# Shaping an antibody Fv against the repressor LexA

The target is the repressor LexA from Bacillota: MHNILTKKQREVLEIIENLMNAKGFAPTVREIRDAVHLASVSTVYTHMEKLKEKGYITWEPSQPRTLRILKTAS

The starting Fv, with VH and VL each numbered sequentially: VH: QVQLPESGPRLVKPSETLSLTCSVSGESIANAHILWTWIRQHPGKGLEWIGNIDLIGETDYSPSLKTRLTISIDTSKNQFYLRLNSATAADTAVYYCARRRVVENDDGVLSAVLDVWGQGTTVTVSS VL: DIVMTQSPLSLPVTPGEPASISCRSSQSLQDSDGNNWLDWYLQKPGQSPQLLIYLASNRFSGVPDRFSGSGSGTYFTLKISRVEAEDVGVYYCMQNYEVSLTFGQGTKVEIK

Predicted starting complex, target first:
């Protein structure tokens, strides 16, 4: 069971990985929204919660730029 | 039942600030899956999105209004607010607050939709 | 901003007959996964708008199955298979593709 993510969730995770690699630090939800081309930060946040539930990412809700990858898409 | 009554002055003089309150009842405003939204409807015209705010106070604004626009949120009062500075006659409209909530279709696609609207309040900008 | 253009602007209907409303966007609303970010709203007389359709073809909870949405890219259609008197009002399409949401100008459906 290598892939339990939806296509969009995998895309979001890959965008997070790419942004972290390019920036050298954690992206904001707004930066992820713009990179994945979604209209709403709440939709991005909901994808992130699903990724967290599946063990791929974590963050500190009260602090910016604390997003970490626990398990890569690949 | 979620309800979103709008309140505030119905008459605003030109150059003054238009200020409205949306009082959310039936659920907590502190929900990361929701964008709290302002929309207006001009006389004899269609709907115009003004902007939205999330539970931590981050906003998106209509480009045409952003220089005059402030949306804010007070989670302790379960309210969010609209301020539009330097009002003109063009700002005369019915103003709605709305809940933009993430829903999931049968294919697992997530979309943020305007599923609950307030009853609307008419604001007239006139001398 | 994405411009949304509806046709017709006025649609007189006879109850029991089908109705069709079109919506055209100034740019594609289709994402790389093939989803189309177009919603439909109905504002009945004296009421606030209510959601009918999201993602071009998905009926929102509680919406009767006589309402259906279709289309992709830049052209979308809302159909009512058998119009009922309660279906009168102004129908709006809205793009949900960009951060800055935009609505069509509305189609007024009324009994003739």
């Amino acid at each position: 069971m290598h892939n339990i993510l939806t296509k969009k969730q995998r895309e979001v995770l890959e965008i997070i990985e790419n942004l972290m690699n390019a920036k050298g630090f954690a992206p904001t939800v707004r930066e992820i929204r713009d990179a994945v081309h979604l209209a709403s930060v709440s939709t991005v946040y909901t994808h992130m919660e699903k990724l967290k539930e599946k063990g791929y990412i974590t963050w500190e809700p009260s602090q910016p730029r604390t997003l970490r990858i626990l398990k890569t898409a690949s | 039942q979620v309800q979103l009554p709008e309140s505030g002055p119905r008459l605003v003089k030109p150059s003054e600030t238009l200020s409205l309150t949306c009082s959310v009842s039936g659920e907590s405003i502190a929900n990361a899956h929701i964008l709290w939204t302002w929309i207006r409807q001009h006389p004899g015209k269609g709907l115009e999105w003004i902007g939205n705010i999330d539970l931590i106070g981050e906003t998106d604004y209509s480009p045409s209004l952003k220089t005059r626009l402030t949306i804010s949120i007070d989670t302790s009062k379960n309210q969010f607010y609209l301020r539009l500075n330097s009002a003109t006659a063009a700002d005369t409209a019915v103003y709605y607050c709305a809940r933009r909530r993430v829903v999931e279709n049968d294919d697992g696609v997530l979309s943020a939709v305007l599923d609950v609207w307030g009853q609307g309040t008419t604001v007239t900008v006139s001398s | 901003d994405i411009v949304m253009t509806q046709s017709p602007l006025s649609l007189p209907v006879t109850p029991g007959e089908p109705a069709s409303i079109s919506c055209r966007s100034s740019q594609s609303l289709q994402d790389s996964d093939g989803n189309n970010w177009l919603d439909w709203y109905l504002q009945k007389p004296g009421q606030s708008p209510q959601l009918l359709i999201y993602l071009a073809s998905n009926r929102f909870s509680g919406v009767p199955d006589r309402f259906s949405g279709s289309g992709s890219g830049t052209y979308f259609t809302l159909k009512i298979s058998r119009v009922e008197a309660e279906d009168v009002g102004v129908y709006y399409c809205m793009q949900n593709y960009e951060v800055s949401l935009t609505f069509g100008q509305g189609t007024k459906v009324e009994i003739k």

All structures and outcomes here come from computer prediction, and none from laboratory measurement.

## Variant 1

Q: What does VH L35Y, an aromatic ring in CDR-H1, do to the starting design?

A: It makes a poorer predicted binder, so leucine stays. Both side chains lie against target S40 and V41. The larger ring finds no new partner, and may be more bulk than this spot accommodates.

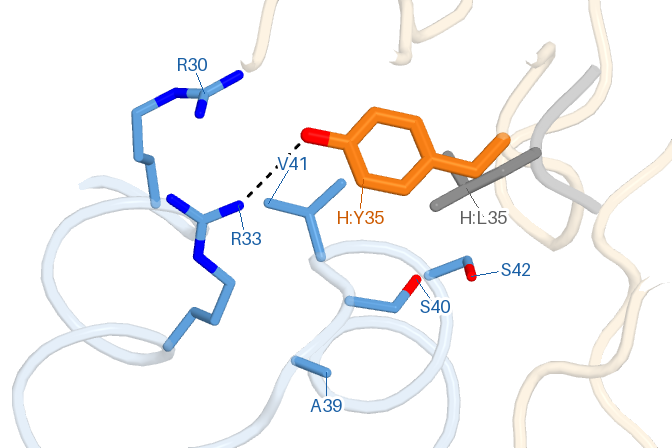
VH L35Y near target S40, V41 and S42, with the old side chain gray, the new one orange and target residues blue. Each close-up shows one of several predicted models, with close polar atoms joined by dashes; the description keeps to bonds found in a majority of the models.

## Variant 2

Q: How does VH T59S + R100N fare, with changes in CDR-H2 and CDR-H3?

A: The pair is predicted to stabilize the complex and is carried forward. VH S59 only grazes target R30, where threonine makes a backbone hydrogen bond. VH position 100 stays marginal, brushing target S40 and S42 instead of A39 and S40. Elsewhere, VH H33 settles against target E49 and VH I56 against target S62, while VL D33 loses its packing with target K7. Removing a positive charge may suit a site rich in arginine and lysine, but neither change can be credited alone.

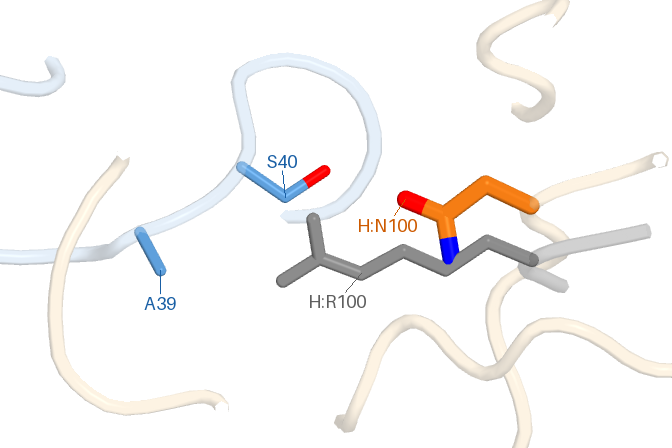
VH R100N beside target A39 and S40.

## Variant 3

Q: What follows from VH L35T, a small polar side chain in CDR-H1?

A: This is a better predicted binder and becomes the best design so far. Leucine presses on target S40 and V41, whereas threonine only skims them and S42, and VL W37 gains packing against target L38. Since tyrosine does worse here, a reasonable inference is that less bulk lets the surrounding surfaces fit together.

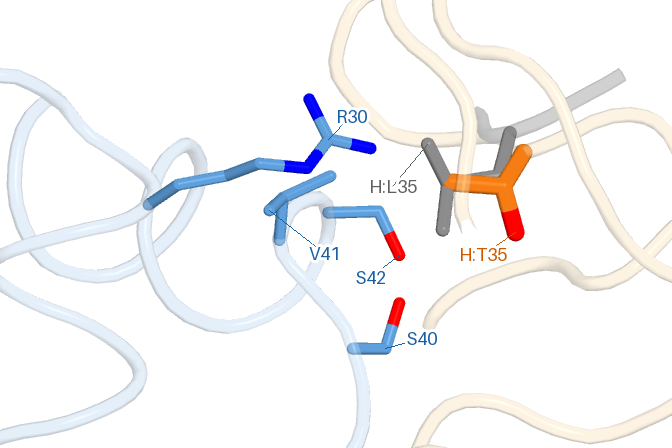
VH L35T with target R30, S40, V41 and S42.

## Variant 4

Q: What happens with VH I34N + D60Y, in CDR-H1 and CDR-H2?

A: The result is a far poorer predicted binder, and neither change is kept. Beforehand, VH I34 lightly touches target S42, and VH D60 forms salt bridges with target R30 and R33. The variant cannot be placed reliably on the target, so its contacts are unknown. Losing the acid is a plausible cause, though asparagine could also disturb CDR-H1.

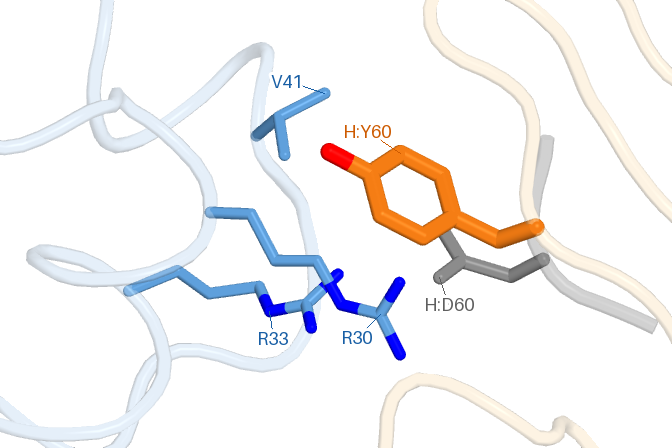
VH D60Y with target R30, R33 and V41.

## Variant 5

Q: And if the only change is VH D60A?

A: It is predicted to destabilize the complex greatly, so aspartate remains. The salt bridges to target R30 and R33 vanish, and alanine has no lasting contact. The neighbours suffer too: target R30 loses its salt bridge with VH D54 and its backbone hydrogen bond with VH E58, and VH L55 leaves target Y45, although VH H33 now packs there. VH D60 appears to hold much of CDR-H2 against the target.

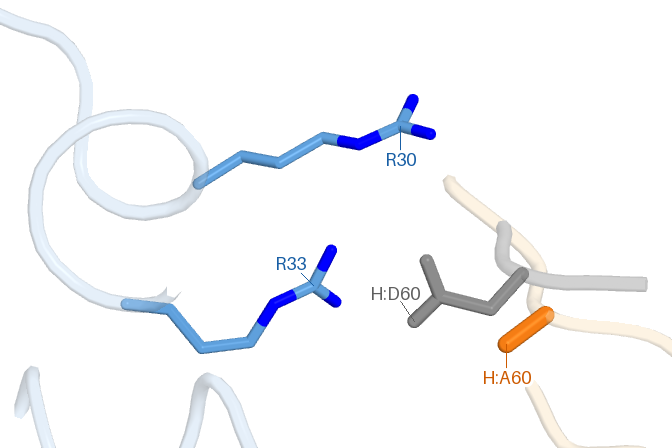
VH D60A facing target R30 and R33.

## Variant 6

Q: How does VH E58G, which removes another CDR-H2 acid, compare?

A: Predicted binding is about the same, and the change is not adopted. The salt bridge to target R30 goes, but the backbone hydrogen bond survives, since it needs no side chain. This charge seems dispensable, perhaps because VH D54 and D60 already pair with that arginine.

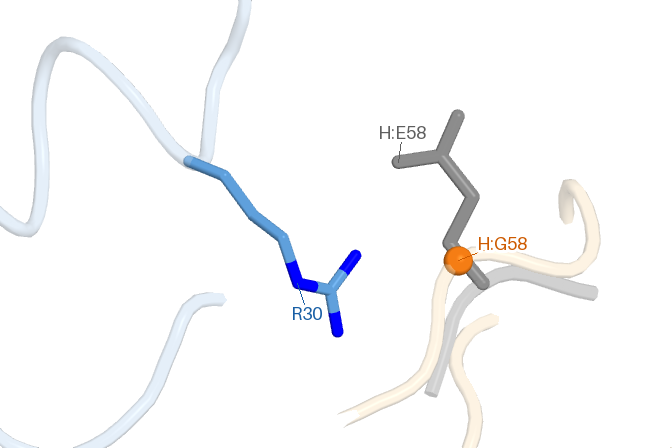
VH E58G next to target R30.

## Variant 7

Q: What is the effect of VL Y97A, taking a ring out of CDR-L3?

A: The variant is neither a better nor a poorer predicted binder, and tyrosine stays. Either residue merely brushes target H37 and A39, so the ring has little interaction to lose.

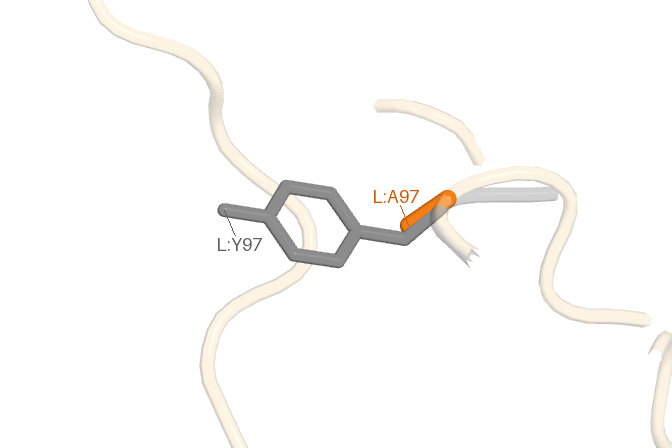
VL Y97A, with no target residue close enough to draw.

## Variant 8

Q: What does a larger hydrophobic residue do in CDR-H1, as in VH A32I?

A: Isoleucine is predicted to stabilize the complex, and it joins the best design so far. Alanine reaches only target Y45, while isoleucine also rests on E49 and P61. A tyrosine ring, a proline ring and the carbon stem of a glutamate all offer nonpolar surface, and covering it probably accounts for the gain.

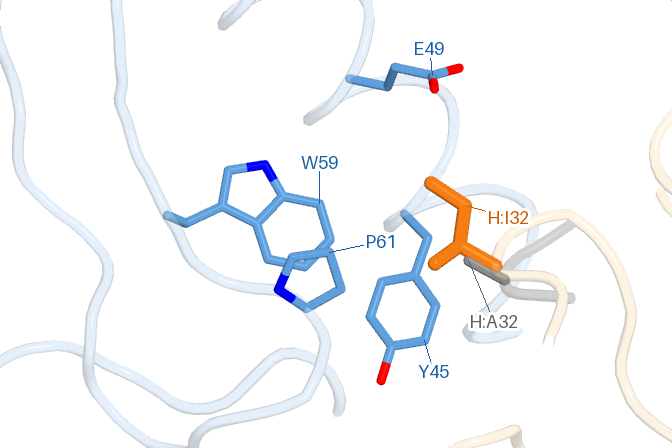
VH A32I among target Y45, E49, W59 and P61.

## Variant 9

Q: How does the complex respond to VH V102N, an amide in CDR-H3?

A: The change is predicted to destabilize it and is dropped. Valine packs against target S42 and T46. Asparagine lies against target T43 and hydrogen bonds with S42, T43 and T46, including the S42 backbone. VH D54 gains packing with target Y45, but VH H33 loses its hydrogen bond to target E49, and VH L110 comes off target K50. Polar groups must shed water to pair at an interface, so the new bonds may not repay these losses.

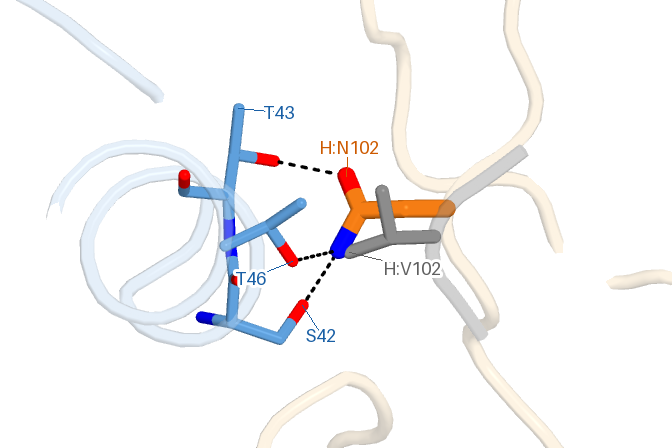
VH V102N with target S42, T43 and T46.

## Variant 10

Q: What about histidine at the same position, VH V102H?

A: It too gives a poorer predicted binder, leaving valine in place. Histidine still packs against target T46 and trades packing on S42 for a backbone hydrogen bond. Further hydrogen bonds link VH H33 to target S42 and VH N100 to target S40, yet the bond between VH H33 and target E49 again breaks. Both replacements suggest that a larger polar residue here unsettles nearby CDR-H1.

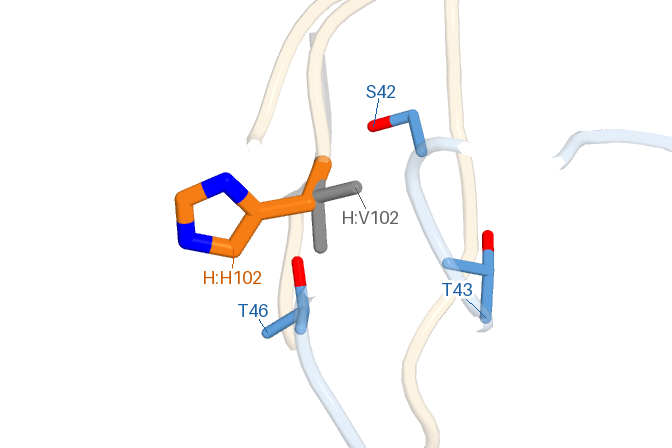
VH V102H with target S42, T43 and T46.

## Variant 11

Q: Where does VH I32D, an acid in CDR-H1, lead?

A: To a poorer predicted binder, so isoleucine is retained. Aspartate keeps the contact with target Y45 but gives up E49 and P61, and VH H33 no longer hydrogen bonds to target E49. The likely costs are uncovered nonpolar surface and a negative charge placed near a glutamate.

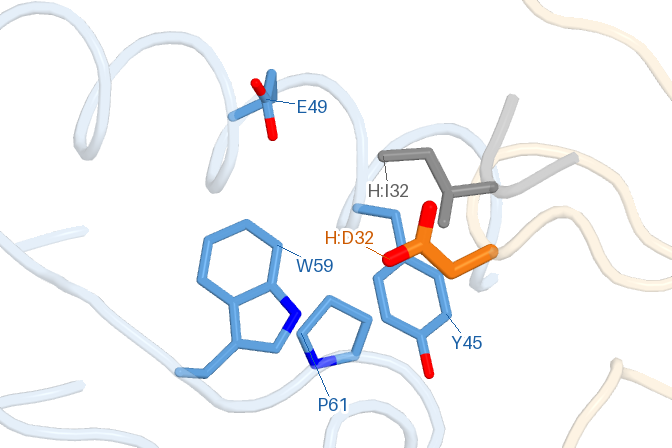
VH I32D among target Y45, E49, W59 and P61.

## Variant 12

Q: What does VH D60Y do on its own?

A: It is predicted to destabilize the complex severely and is discarded. Tyrosine lies against target R30, R33 and V41, but cannot replace aspartate's salt bridges. Target R30 also loses its salt bridge with VH D54 and its backbone hydrogen bond with VH E58, and VH I56 leaves target S62. New packing of VH D54 on target V41 and a backbone hydrogen bond from VH S59 to target R30 do not compensate. With both a small and a large neutral residue faring badly, charge appears to be what matters.

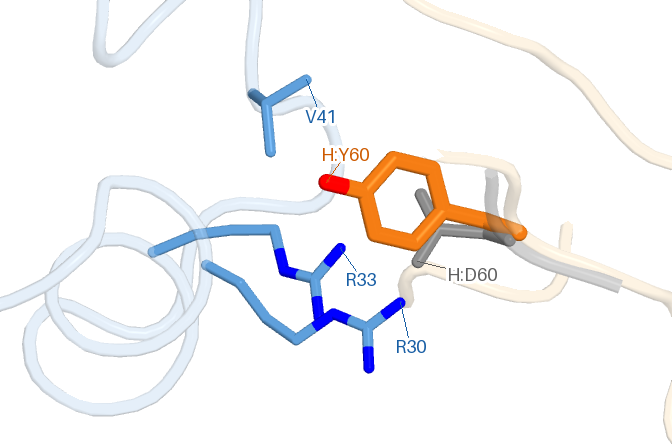
VH D60Y alongside target R30, R33 and V41.

## Variant 13

Q: How does VL V99I, an extra carbon in CDR-L3, turn out?

A: The predicted stability of the complex hardly moves, and valine stays. Both residues sit against target R33 and A39, as suits so conservative a swap. VH D54 picks up packing with target Y45, to no evident benefit.

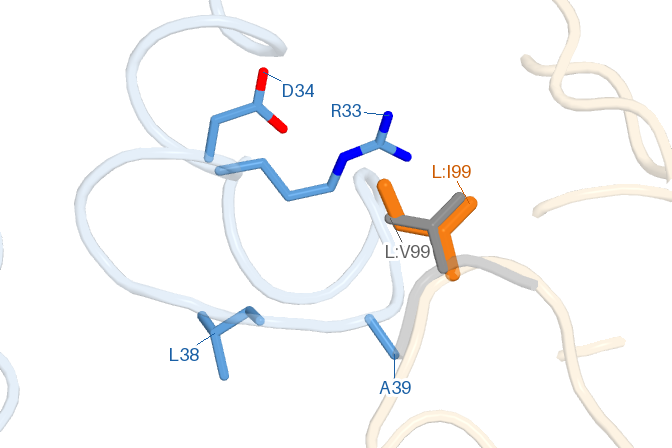
VL V99I near target R33, D34, L38 and A39.

## Variant 14

Q: What comes of VH L55H, a polar ring in CDR-H2?

A: It yields a comparable predicted binder and is not carried forward. Histidine leans on target Y45 as leucine does, although VH I32 slips off target P61. This contact with the tyrosine seems to accept either shape.

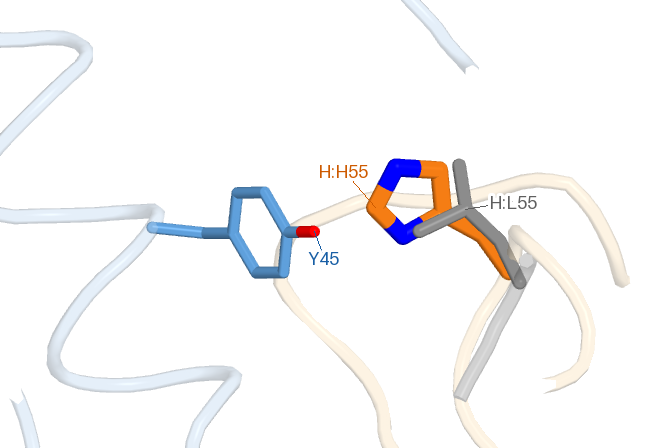
VH L55H beside target Y45.

## Variant 15

Q: How does a flexible side chain fare in CDR-L3, as in VL Y97M?

A: Predicted binding is essentially unchanged, so tyrosine remains. It now grazes only target A39, while methionine grazes H37, L38 and A39, and VH I56 loses its packing with target S62. Like alanine, methionine points to a peripheral position.

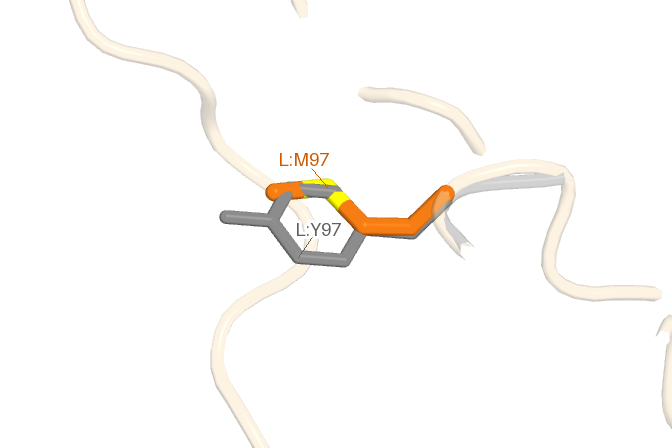
VL Y97M, with no target residue near enough to show.

## Variant 16

Q: What if VH E58D shortens the acid in CDR-H2?

A: This is predicted neither to stabilize nor to destabilize the complex, and glutamate is kept. Aspartate preserves the salt bridge and backbone hydrogen bond to target R30, while VH D54 adds packing with target Y45. Together with the glycine result, this suggests that the side chain matters little.

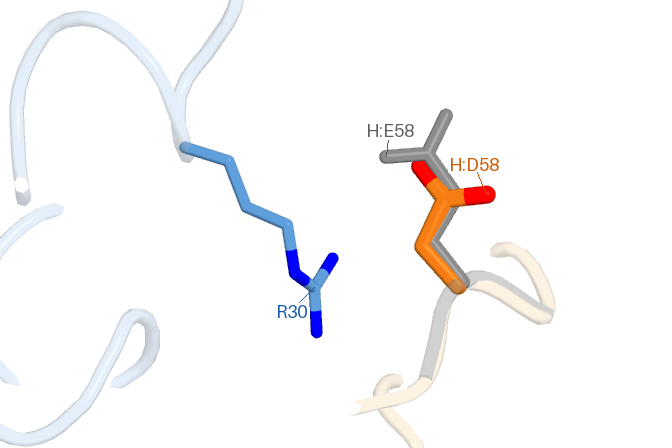
VH E58D next to target R30.

## Variant 17

Q: What does VH S59L bring to the neighbouring position?

A: Leucine makes a poorer predicted binder, so serine stays. It forms a backbone hydrogen bond with target R30, which serine scarcely touches, but VH I32 loses contact with target P61. The contacts do not fully explain the result, since VH L55H tolerates that same loss.

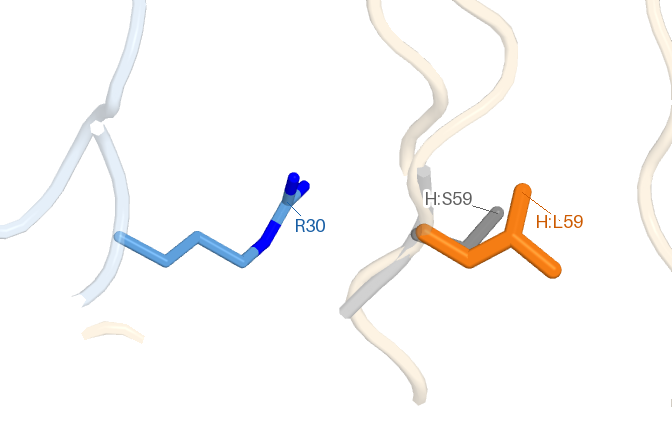
VH S59L beside target R30.

## Variant 18

Q: What results from VH I32L + I56P, in CDR-H1 and CDR-H2?

A: Predicted binding is level with the best design so far, and neither change is adopted. VH L32 keeps target Y45 and P61 but not E49, and proline shifts the contact of VH position 56 from target S62 to Y45. VH D54 gains packing with target V41 and Y45, while VH L55 leaves target Y45 and VH E58 loses its salt bridge to target R30. The changes may each be neutral, or they may offset each other.

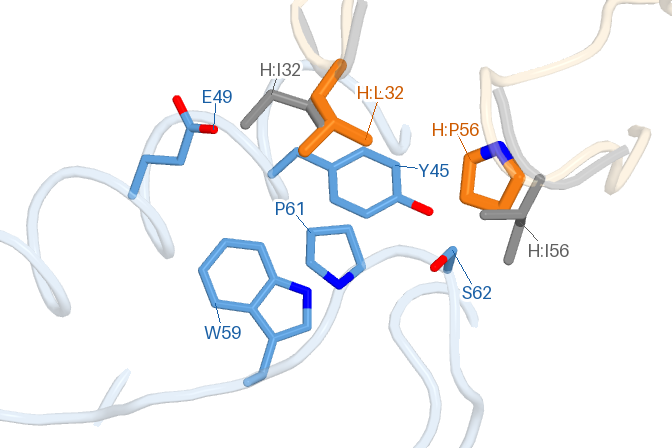
VH I32L + I56P with target Y45, E49, W59, P61 and S62.

## The best design and what the predictions favor

The best design overall is variant 8, which carries VH A32I + L35T + T59S + R100N and an unchanged VL. It is a far better predicted binder than the start, and its interface is modelled with confidence.

Its sequence is: VH: QVQLPESGPRLVKPSETLSLTCSVSGESIANIHITWTWIRQHPGKGLEWIGNIDLIGESDYSPSLKTRLTISIDTSKNQFYLRLNSATAADTAVYYCARNRVVENDDGVLSAVLDVWGQGTTVTVSS VL: DIVMTQSPLSLPVTPGEPASISCRSSQSLQDSDGNNWLDWYLQKPGQSPQLLIYLASNRFSGVPDRFSGSGSGTYFTLKISRVEAEDVGVYYCMQNYEVSLTFGQGTKVEIK

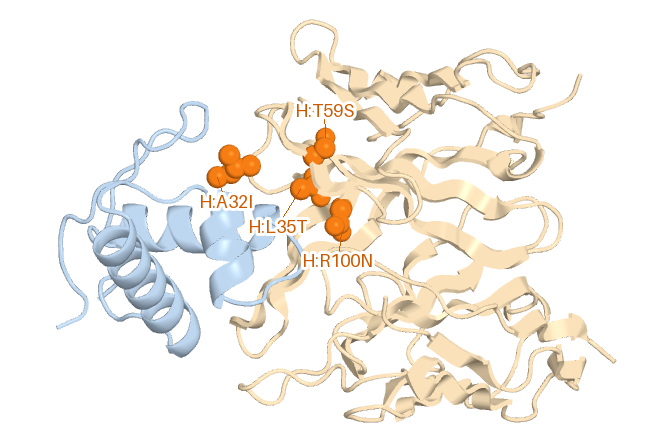
The whole final complex, with the target pale blue, the binder pale orange and side chains that differ from the start as orange spheres.

Above all, the predictions favor an acid at VH position 60, facing target R30 and R33. VH D54 and a backbone hydrogen bond from VH position 58 also engage target R30. Next, they favor a branched hydrophobic residue at VH position 32, covering target Y45 and P61, and compact, nonpolar valine at VH position 102, against target S42 and T46. Small side chains do best among those tried at VH positions 35 and 59, while asparagine at VH position 100 is supported only as part of a pair.

Other contacts are part of the modelled interface but are never tested directly. VH H33 hydrogen bonds to target T46 and E49, VH L110 covers target T46, H47 and K50, VL D33 pairs with target K7 and K8, and VL W37 rests on target L38. VH positions 55 and 58 and VL positions 97 and 99 tolerate the changes tried without gaining from them.

The predictions disfavor removing the charge at VH position 60, adding bulk at VH positions 35 or 59, and placing an acid at VH position 32 or a larger polar residue at VH position 102, even one that adds hydrogen bonds.